Target, an Actinomycetota protein containing a mycothiol-dependent maleylpyruvate isomerase metal-binding domain: MTFPEDPDRELRRLHRRAATDMAARMRLPAWEHLSLPLAAPMGHLRVADLLRRVVEANVAFAALLLGQSPPDSPAGSPPELPTGSASVSADPVTEVIESIRTVLTVVRGLDPDQGFSPELRIRFWQRIAELTVLGHDLQQAIGSGAGVDDLLVDRLASVAPDVTVWPNLGAIAIPDDEPVDVTTAVLARHGRPRGRILVPSDNCATGTC

Starting minibinder, 71 residues: MINLKLSPKAIEALKMILLEKMSGEEFDFKKKDPRYSAFSDSNLKEVAEVFKKLKSEDEMEDLFMSLVSKN

A model of the two together, with the target as the first chain:
Amino acid sequence: MTFPEDPDRELRRLHRRAATDMAARMRLPAWEHLSLPLAAPMGHLRVADLLRRVVEANVAFAALLLGQSPPDSPAGSPPELPTGSASVSADPVTEVIESIRTVLTVVRGLDPDQGFSPELRIRFWQRIAELTVLGHDLQQAIGSGAGVDDLLVDRLASVAPDVTVWPNLGAIAIPDDEPVDVTTAVLARHGRPRGRILVPSDNCATGTC
Amino acid sequence: MINLKLSPKAIEALKMILLEKMSGEEFDFKKKDPRYSAFSDSNLKEVAEVFKKLKSEDEMEDLFMSLVSKN
Repeated sequence: MTFPEDPDRELRRLHRRAATDMAARMRLPAWEHLSLPLAAPMGHLRVADLLRRVVEANVAFAALLLGQSPPDSPAGSPPELPTGSASVSADPVTEVIESIRTVLTVVRGLDPDQGFSPELRIRFWQRIAELTVLGHDLQQAIGSGAGVDDLLVDRLASVAPDVTVWPNLGAIAIPDDEPVDVTTAVLARHGRPRGRILVPSDNCATGTC
Repeated sequence: MINLKLSPKAIEALKMILLEKMSGEEFDFKKKDPRYSAFSDSNLKEVAEVFKKLKSEDEMEDLFMSLVSKN
């Protein structure tokens, strides 16, 4: 018989997995990929905006864990406009990797004997969900890389609370008579279509699909 | 600085297997795994020796982030 993992230990493990998966994906975007649009319905956003959001949200989460106020904007509202391109003095891929290193270092430094508050657990789930879904969004925009992590998707479907992923698109209704796998259901919860209504992002680069 | 005396192919395999191990998944170096068919037995043996030296998930995380940062 296998005993259930401590919920706080599970959250640390899942966050590490989601964050390191995003870091591994950073070998995929090249300079020319930064201006590619995200897949519908996020075609007004670019890969560069996704990378900037990852950095900003990791920094805000690290600040929260250290007991500091989060920087403006990262958790409060998604950017509607392209950002980061005007600040091209930094390598966005390197910035993502360094933000992940920072937040993982902060999480590792948390007191293992002190339990998480309910609010902190929800914030951990939000980070896990967002890193997972944005990994999918990146793969769809670039047209390469691994799909979503099956373990992360399964845990998000079965135990995660209702959290918001940037950009907040609202859930896609799935009719009761349309069978979908768990990955499709989790992505639909966050407004990301998958399956027969989803056209590969490279086929949608010029308009509606 | 991590001084790994590994071929470039073995480093690629190491990154992939580190992700599996850090998530708590078991990776069996003795079983043929189709996900790793692009790597020779020598590559995977080199990676297995690295894992004998890693004592914790924290060490695996540090190694992984170092390998990704050098790309």

The site is a helical surface where the target's Arg13, Arg16, Arg17 and Arg108 flank a less polar patch formed by Thr20, Ala23, Ala24, Ile97, Ile100 and Leu104. The binder meets it mainly with helices 1 and 3, and all mutations are in the binder. All structures and binding effects here are computed predictions, with no laboratory measurement behind them.

## Design 1

We begin with p.Glu20Tyr + p.Ser23Thr in helix 1. Glu20 has no steady target contact, while Ser23 hydrogen-bonds to the target's Arg13 and Arg17.

The design ranks better than the start and becomes the current lead. Tyr20 lies against Arg17, and Thr23 keeps the Arg17 bond but loses the one to Arg13. The binder's Met22 also gains contact with Arg16, and its Glu57 pairs with Arg13. An aromatic ring against arginine is plausibly useful, though neither mutation is tested alone.

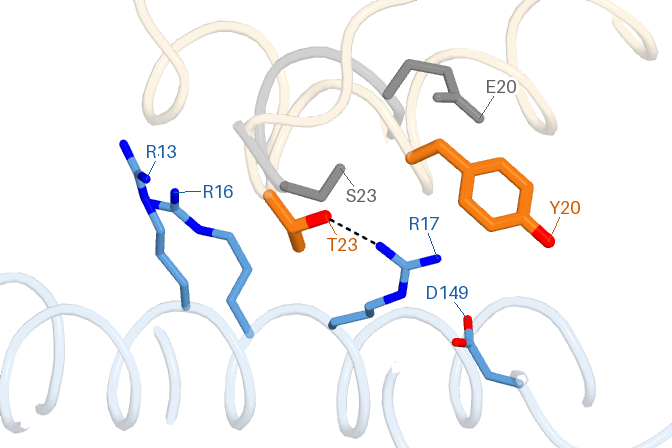
Mutations p.Glu20Tyr + p.Ser23Thr near target Arg13, Arg16 and Arg17, with old side chains gray, new ones orange and target residues blue. Only one of the repeated predictions is pictured each time, with dashes for its possible hydrogen bonds; the discussion ignores those that don't recur across predictions.

## Design 2

In p.Glu57Ser + p.Asn71Asp, the first mutation replaces a helix 3 acid paired with the target's Arg13 and Arg16. The second alters the terminal residue, which rests on its Arg27.

This ranks far worse, and no reliable binding pose emerges. Serine cannot form the salt bridges, a likely cost, but Asp71 may contribute too.

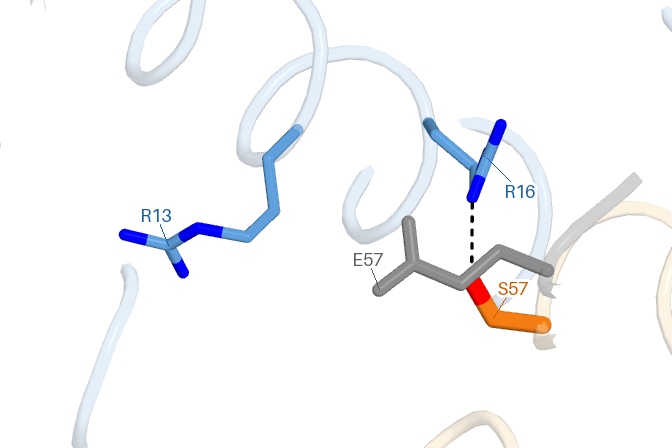
Mutation p.Glu57Ser beside target Arg13 and Arg16.

## Design 3

Next comes p.Leu67Lys + p.Asn71Asp. Leu67, in helix 3, makes no lasting target contact; Asn71 touches the target's Arg27.

The pair is expected to hurt greatly, leaving the binder's placement uncertain. Asp71 is a suspect shared with design 2, although an acid would seem to suit arginine. Lys67 might instead disturb the binder's own packing.

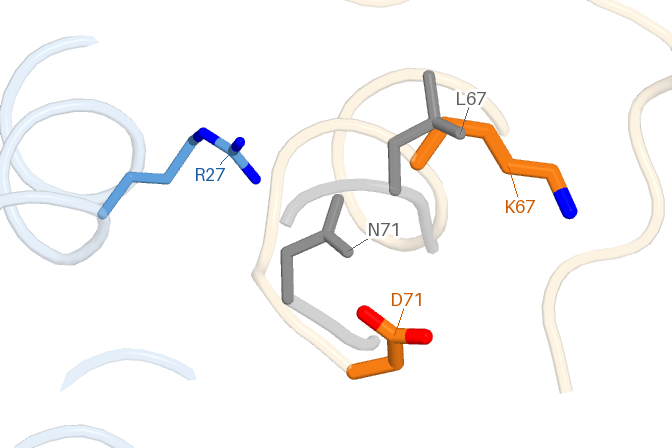
Mutations p.Leu67Lys + p.Asn71Asp near target Arg27, overlaid on the earlier design's pose.

## Design 4

Consider p.Lys9Glu + p.Glu61Leu. Lys9, in helix 1, has no stable target partner. Glu61, in helix 3, bridges the target's Arg16 and Arg108 and touches Leu104.

The result ranks far worse and lacks a dependable pose. Leucine could suit Leu104 but cannot balance the arginines' charge, making it the likelier cause.

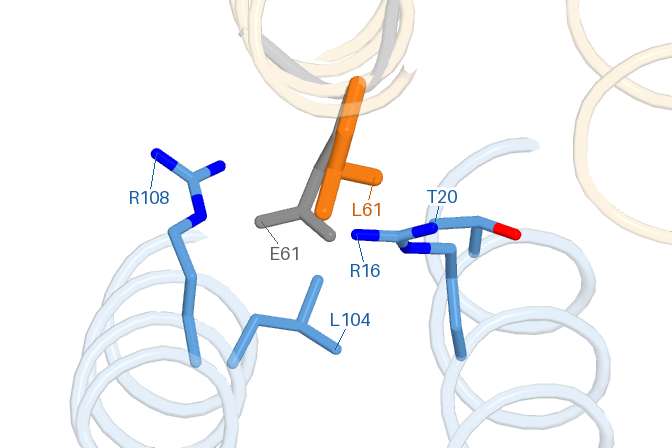
Mutation p.Glu61Leu among target Arg16, Leu104 and Arg108, overlaid on the earlier pose.

## Design 5

This design carries p.Lys15Met + p.Met16Ile + p.Phe51Met. Lys15, in helix 1, sits near the like charge of the target's Arg27. Neither Met16 nor Phe51, in helix 2, steadily touches the target.

It ranks better, and all three mutations enter the current lead. Met15 settles against Arg27 and the binder's Glu25 reaches Leu151, while Ile16 and Met51 make no steady contact. Relief of charge repulsion is a reasonable explanation, though the other mutations may share the credit.

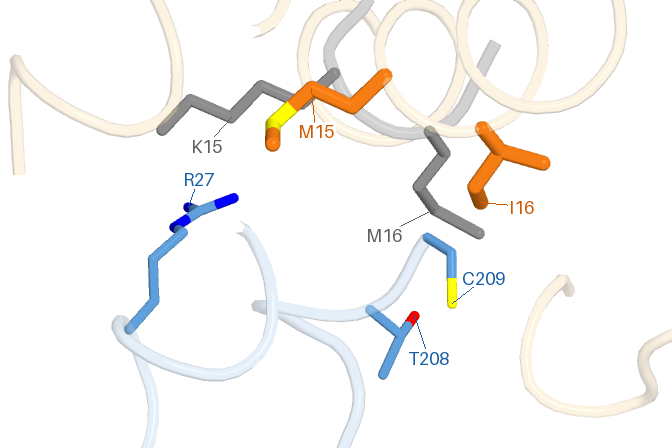
Mutations p.Lys15Met + p.Met16Ile near target Arg27, Thr208 and Cys209.

## Design 6

Here we have p.Glu25Asp + p.Tyr36Asn + p.Met65Trp. Of the two loop residues, Glu25 contacts the target's Arg17 and Leu151, and Tyr36 has no steady partner. Met65, in helix 3, nestles among the target's Ala23, Ile100, Arg101 and Leu104.

The combination is expected to hurt badly. Trp65 additionally reaches Thr20 and Ile97, and Asp25 pairs with Arg13 and Arg17. However, the binder shifts, losing Met22's packing and Glu57's bridge to Arg13. Tryptophan may be too bulky here: touching more residues need not mean fitting better.

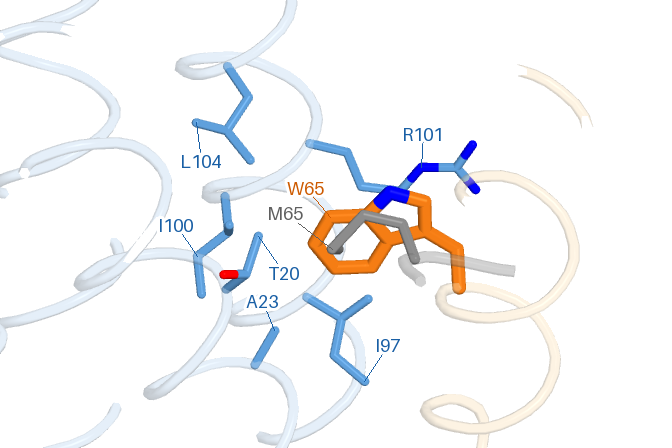
Mutation p.Met65Trp among target Thr20, Ala23, Ile97, Ile100, Arg101 and Leu104.

## Design 7

Helix 1 receives p.Leu19Phe + p.Thr23Asn. Leu19 only grazes the target's Arg17, Thr20, Asp21 and Asp149. Thr23 touches its Arg13 and hydrogen-bonds to Arg17.

The design ranks far better and takes over as the current lead. Phe19 packs against Arg17, Thr20, Asp21 and Ala205. Asn23 bonds to Arg17's backbone and, through its own backbone, to Arg13, while the binder's Glu25 leaves Leu151. The ring probably fills space that leucine left open, with asparagine perhaps securing the helix end.

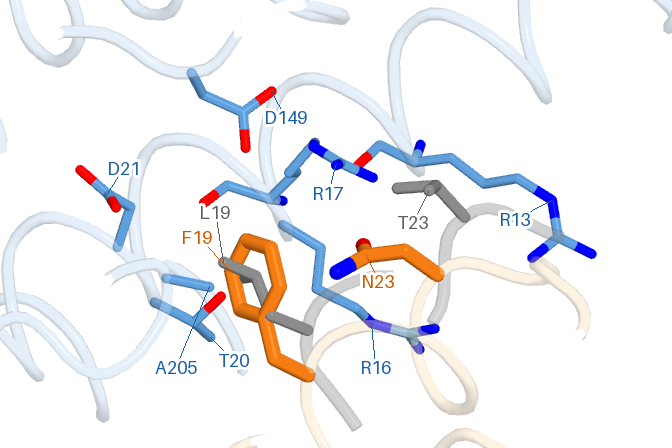
Mutations p.Leu19Phe + p.Thr23Asn near target Arg13, Arg17, Thr20, Asp21 and Ala205.

## Design 8

The mutations are p.Lys5Asn + p.Met15Ile. Lys5 is a loop residue without steady target contact, and Met15 leans on the target's Arg27.

The ranking is essentially unchanged, so the current lead stays. Ile15 also meets Arg27, suggesting that either aliphatic side chain serves. The binder's Val68 trades Ile97 for Arg27, and Ser69 loses its bond to Arg101.

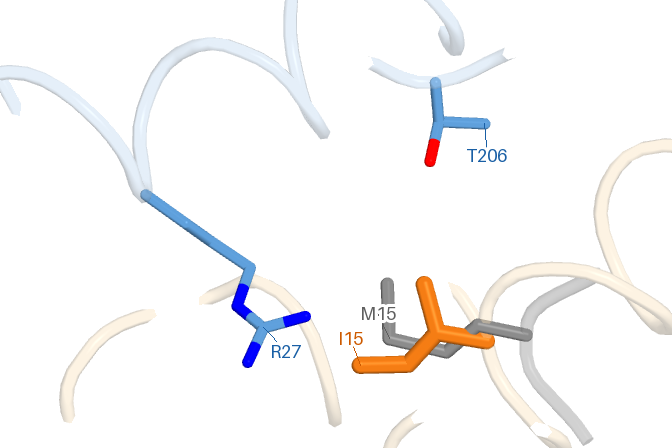
Mutation p.Met15Ile near target Arg27 and Thr206.

## Design 9

Now take p.Phe19Met + p.Glu57Pro + p.Phe64Gln. Both phenylalanines touch the target's Thr20, with Phe19 also covering Arg17, Asp21 and Ala205. Glu57 pairs with its Arg13 and Arg16.

This ranks far worse. The pose moves, Met19 retains only Arg17 and Asp21, and Pro57 loses the salt bridges. Gln64 hydrogen-bonds to Arg16, apparently too little compensation for the missing rings and charge. Proline may also distort helix 3.

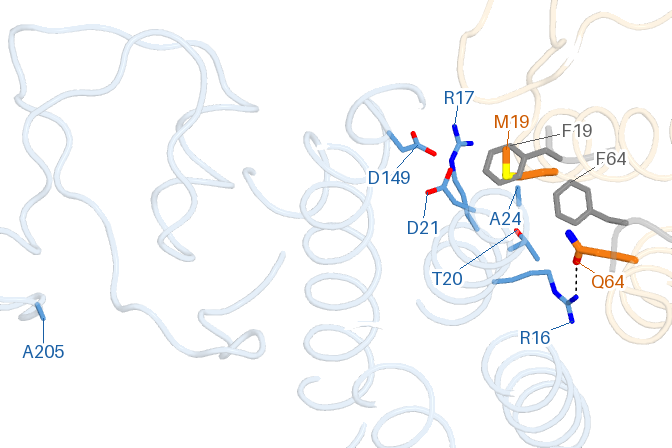
Mutations p.Phe19Met + p.Phe64Gln around target Arg16, Arg17, Thr20 and Asp21.

## Design 10

Helix 3 takes p.Phe64Val + p.Met65Leu. Phe64 rests on the target's Thr20, and Met65 spans its Ala23, Ile100, Arg101 and Leu104.

These substitutions are expected to hurt substantially. Val64 loses steady contact, Leu65 keeps only Arg101, and the binder's Phe19 slips off Thr20. Both replacements are hydrophobic, so reach and shape probably matter beyond hydrophobicity.

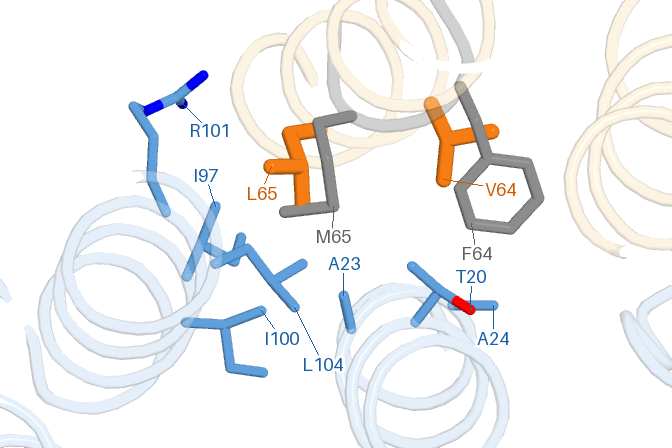
Mutations p.Phe64Val + p.Met65Leu facing target Thr20, Ala23, Ile100, Arg101 and Leu104.

## Design 11

We turn to p.Met15Phe + p.Phe19His + p.Lys32Arg. Met15 contacts the target's Arg27, Phe19 covers the surface around its Thr20, and the loop residue Lys32 brushes Asp202.

The design ranks worse. Phe15 keeps Arg27, and Arg32 finds no steady partner. His19 hydrogen-bonds to Thr20 but gives up Arg17 and Ala205, suggesting that a smaller, polar ring covers this surface less well.

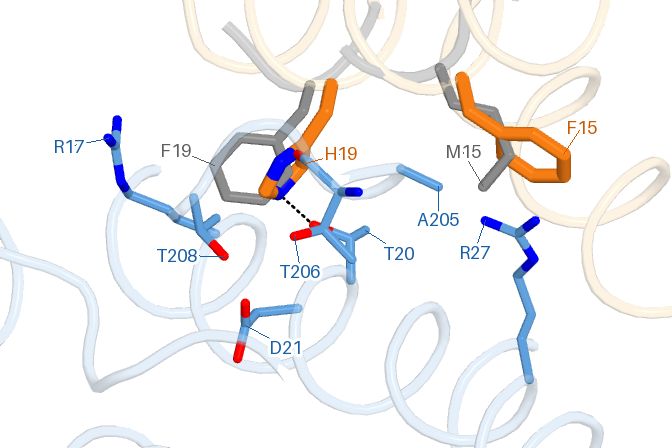
Mutations p.Met15Phe + p.Phe19His near target Arg17, Thr20, Asp21 and Arg27.

## Design 12

The set is p.Ile16His + p.Tyr20Arg + p.Met65Asp. In the current lead, Ile16 touches the target's Thr206, Tyr20 bonds to the backbone of its Asp202, and Met65 occupies the nonpolar patch.

It ranks far worse, with no trustworthy pose. Burying aspartate among nonpolar residues is probably costly, and Arg20 adds positive charge near an arginine-rich surface. Their effects cannot be separated from that of His16.

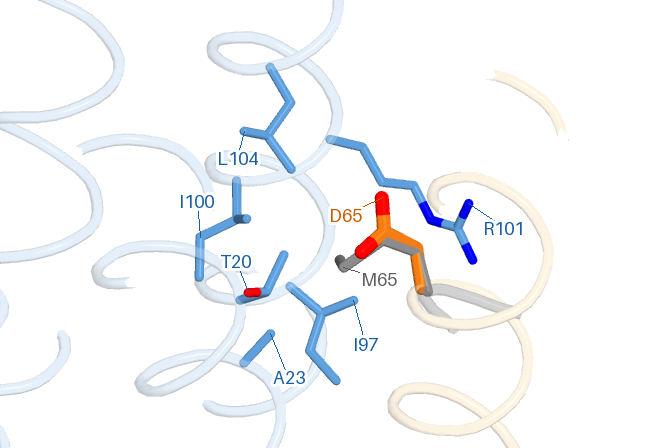
Mutation p.Met65Asp near target Ala23, Ile100, Arg101 and Leu104, overlaid on the earlier pose.

## Design 13

In p.Ala38Gly + p.Ser69Ala, the loop residue Ala38 has no regular target contact, while Ser69, in helix 3, hydrogen-bonds to the target's Arg101.

The design ranks about level with the current lead, which is retained. Ala69 only skims Ile97 and Arg101, and the backbone of the binder's Asn71 gains a bond to Arg27. The serine's bond appears dispensable.

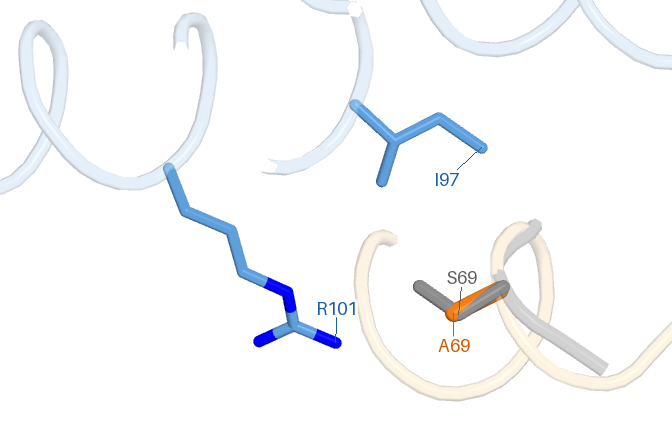
Mutation p.Ser69Ala beside target Ile97 and Arg101.

## Design 14

The pair p.Met15His + p.Asp62Asn changes the methionine against the target's Arg27 and a helix 3 acid bridged to its Arg108.

A far worse ranking follows. His15 touches Ala24 and Arg27, but Asn62 hardly reaches Arg108. The binder's Met65 also loses Leu104, and Asn23 its bond to Arg13. Asparagine has nearly aspartate's shape, so the missing charge is a plausible cause, though histidine may contribute.

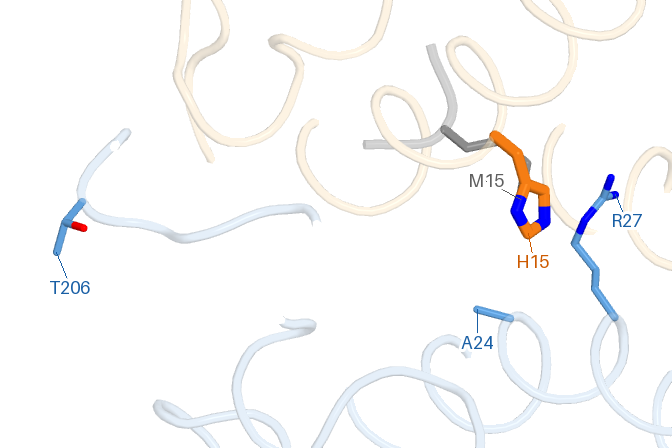
Mutation p.Met15His near target Ala24, Arg27 and Thr206.

## Design 15

With p.Phe19Thr + p.Met22Lys, we examine two helix 1 residues that touch the target's Thr20. Met22 also bonds through its backbone to the target's Arg16.

Together they are expected to hurt severely. Thr19 makes no lasting contact, whereas Lys22 keeps the backbone bond and adds a hydrogen bond to Thr20. Losing the ring likely matters, and lysine may be unwelcome near arginines.

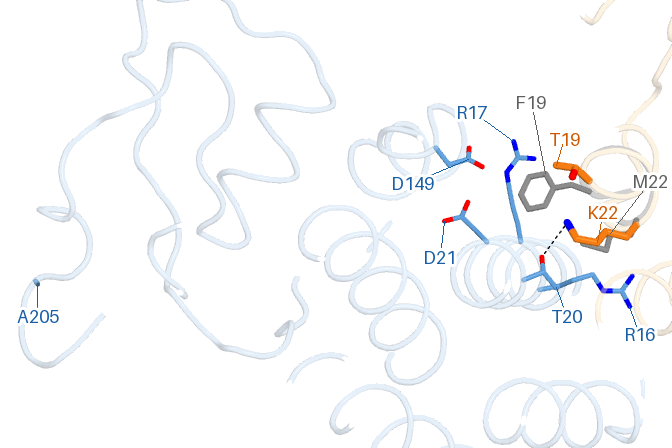
Mutations p.Phe19Thr + p.Met22Lys around target Arg16, Arg17, Thr20 and Asp21.

## Design 16

This design combines p.Lys32Tyr + p.Glu57Gln + p.Glu61Asp. Lys32 lightly touches the target's Asp202. Glu57 and Glu61 share its Arg16, and pair with Arg13 and Arg108 respectively.

It ranks far worse, and no convincing pose is found. Gln57 removes a charge and Asp61 shortens a side chain, so the salt-bridge network may need both charge and reach. The role of Tyr32 is unresolved.

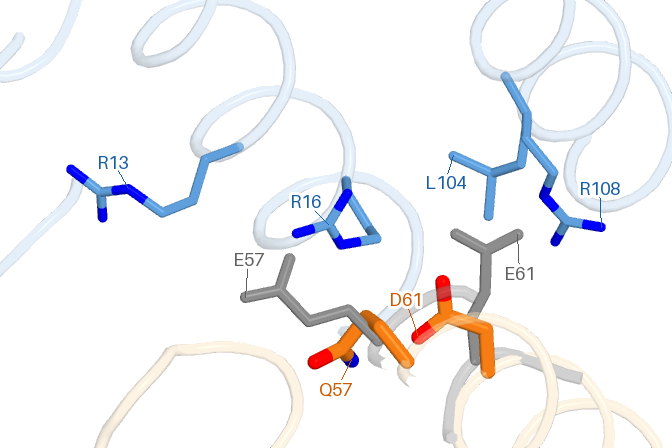
Mutations p.Glu57Gln + p.Glu61Asp near target Arg13, Arg16, Leu104 and Arg108.

## Design 17

In p.Lys32Asp + p.Ser69Ala, the starting contacts are Lys32's faint one with the target's Asp202 and Ser69's hydrogen bond to its Arg101.

The ranking hardly moves, and neither mutation is kept. Asp32 has no steady partner and Ala69 again makes only glancing contact, suggesting that both positions are peripheral.

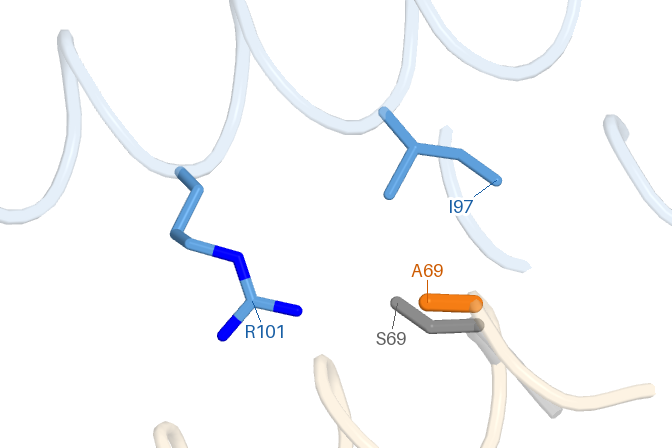
Mutation p.Ser69Ala next to target Ile97 and Arg101.

## What the predictions favor

Design 7 is the best overall, ranking far better than the start with a confidently predicted interface. It carries p.Lys15Met + p.Met16Ile + p.Leu19Phe + p.Glu20Tyr + p.Ser23Asn + p.Phe51Met.

Final sequence: MINLKLSPKAIEALMIILFYKMNGEEFDFKKKDPRYSAFSDSNLKEVAEVMKKLKSEDEMEDLFMSLVSKN

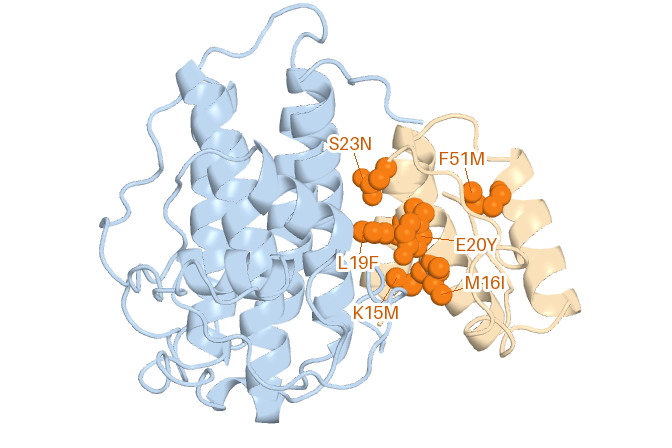
The final complex, with the target pale blue, the binder pale orange and side chains that differ from the start as orange spheres.

Because mutations come in groups, each positional preference is an inference. On helix 1, the predictions favor phenylalanine at 19 over the target's Arg17, Thr20 and Asp21, and methionine or isoleucine at 15 against its Arg27. The binder's Tyr20, Met22 and Asn23 add hydrogen bonds alongside.

On helix 3, they favor glutamates at 57 and 61 and aspartate at 62, facing the target's Arg13, Arg16 and Arg108; the binder's Asp58 joins this network but is untested. The nonpolar patch appears to suit phenylalanine at 64 and the long, flexible methionine at 65. Binder positions 5, 32, 38 and 69 tolerate some change.

The predictions argue against neutralizing or shortening the helix 3 acids, placing positive charge beside the target's arginines, shrinking the rings at 19 and 64, and putting a bulky, branched or charged residue at 65. Aspartate at 71 also warrants caution.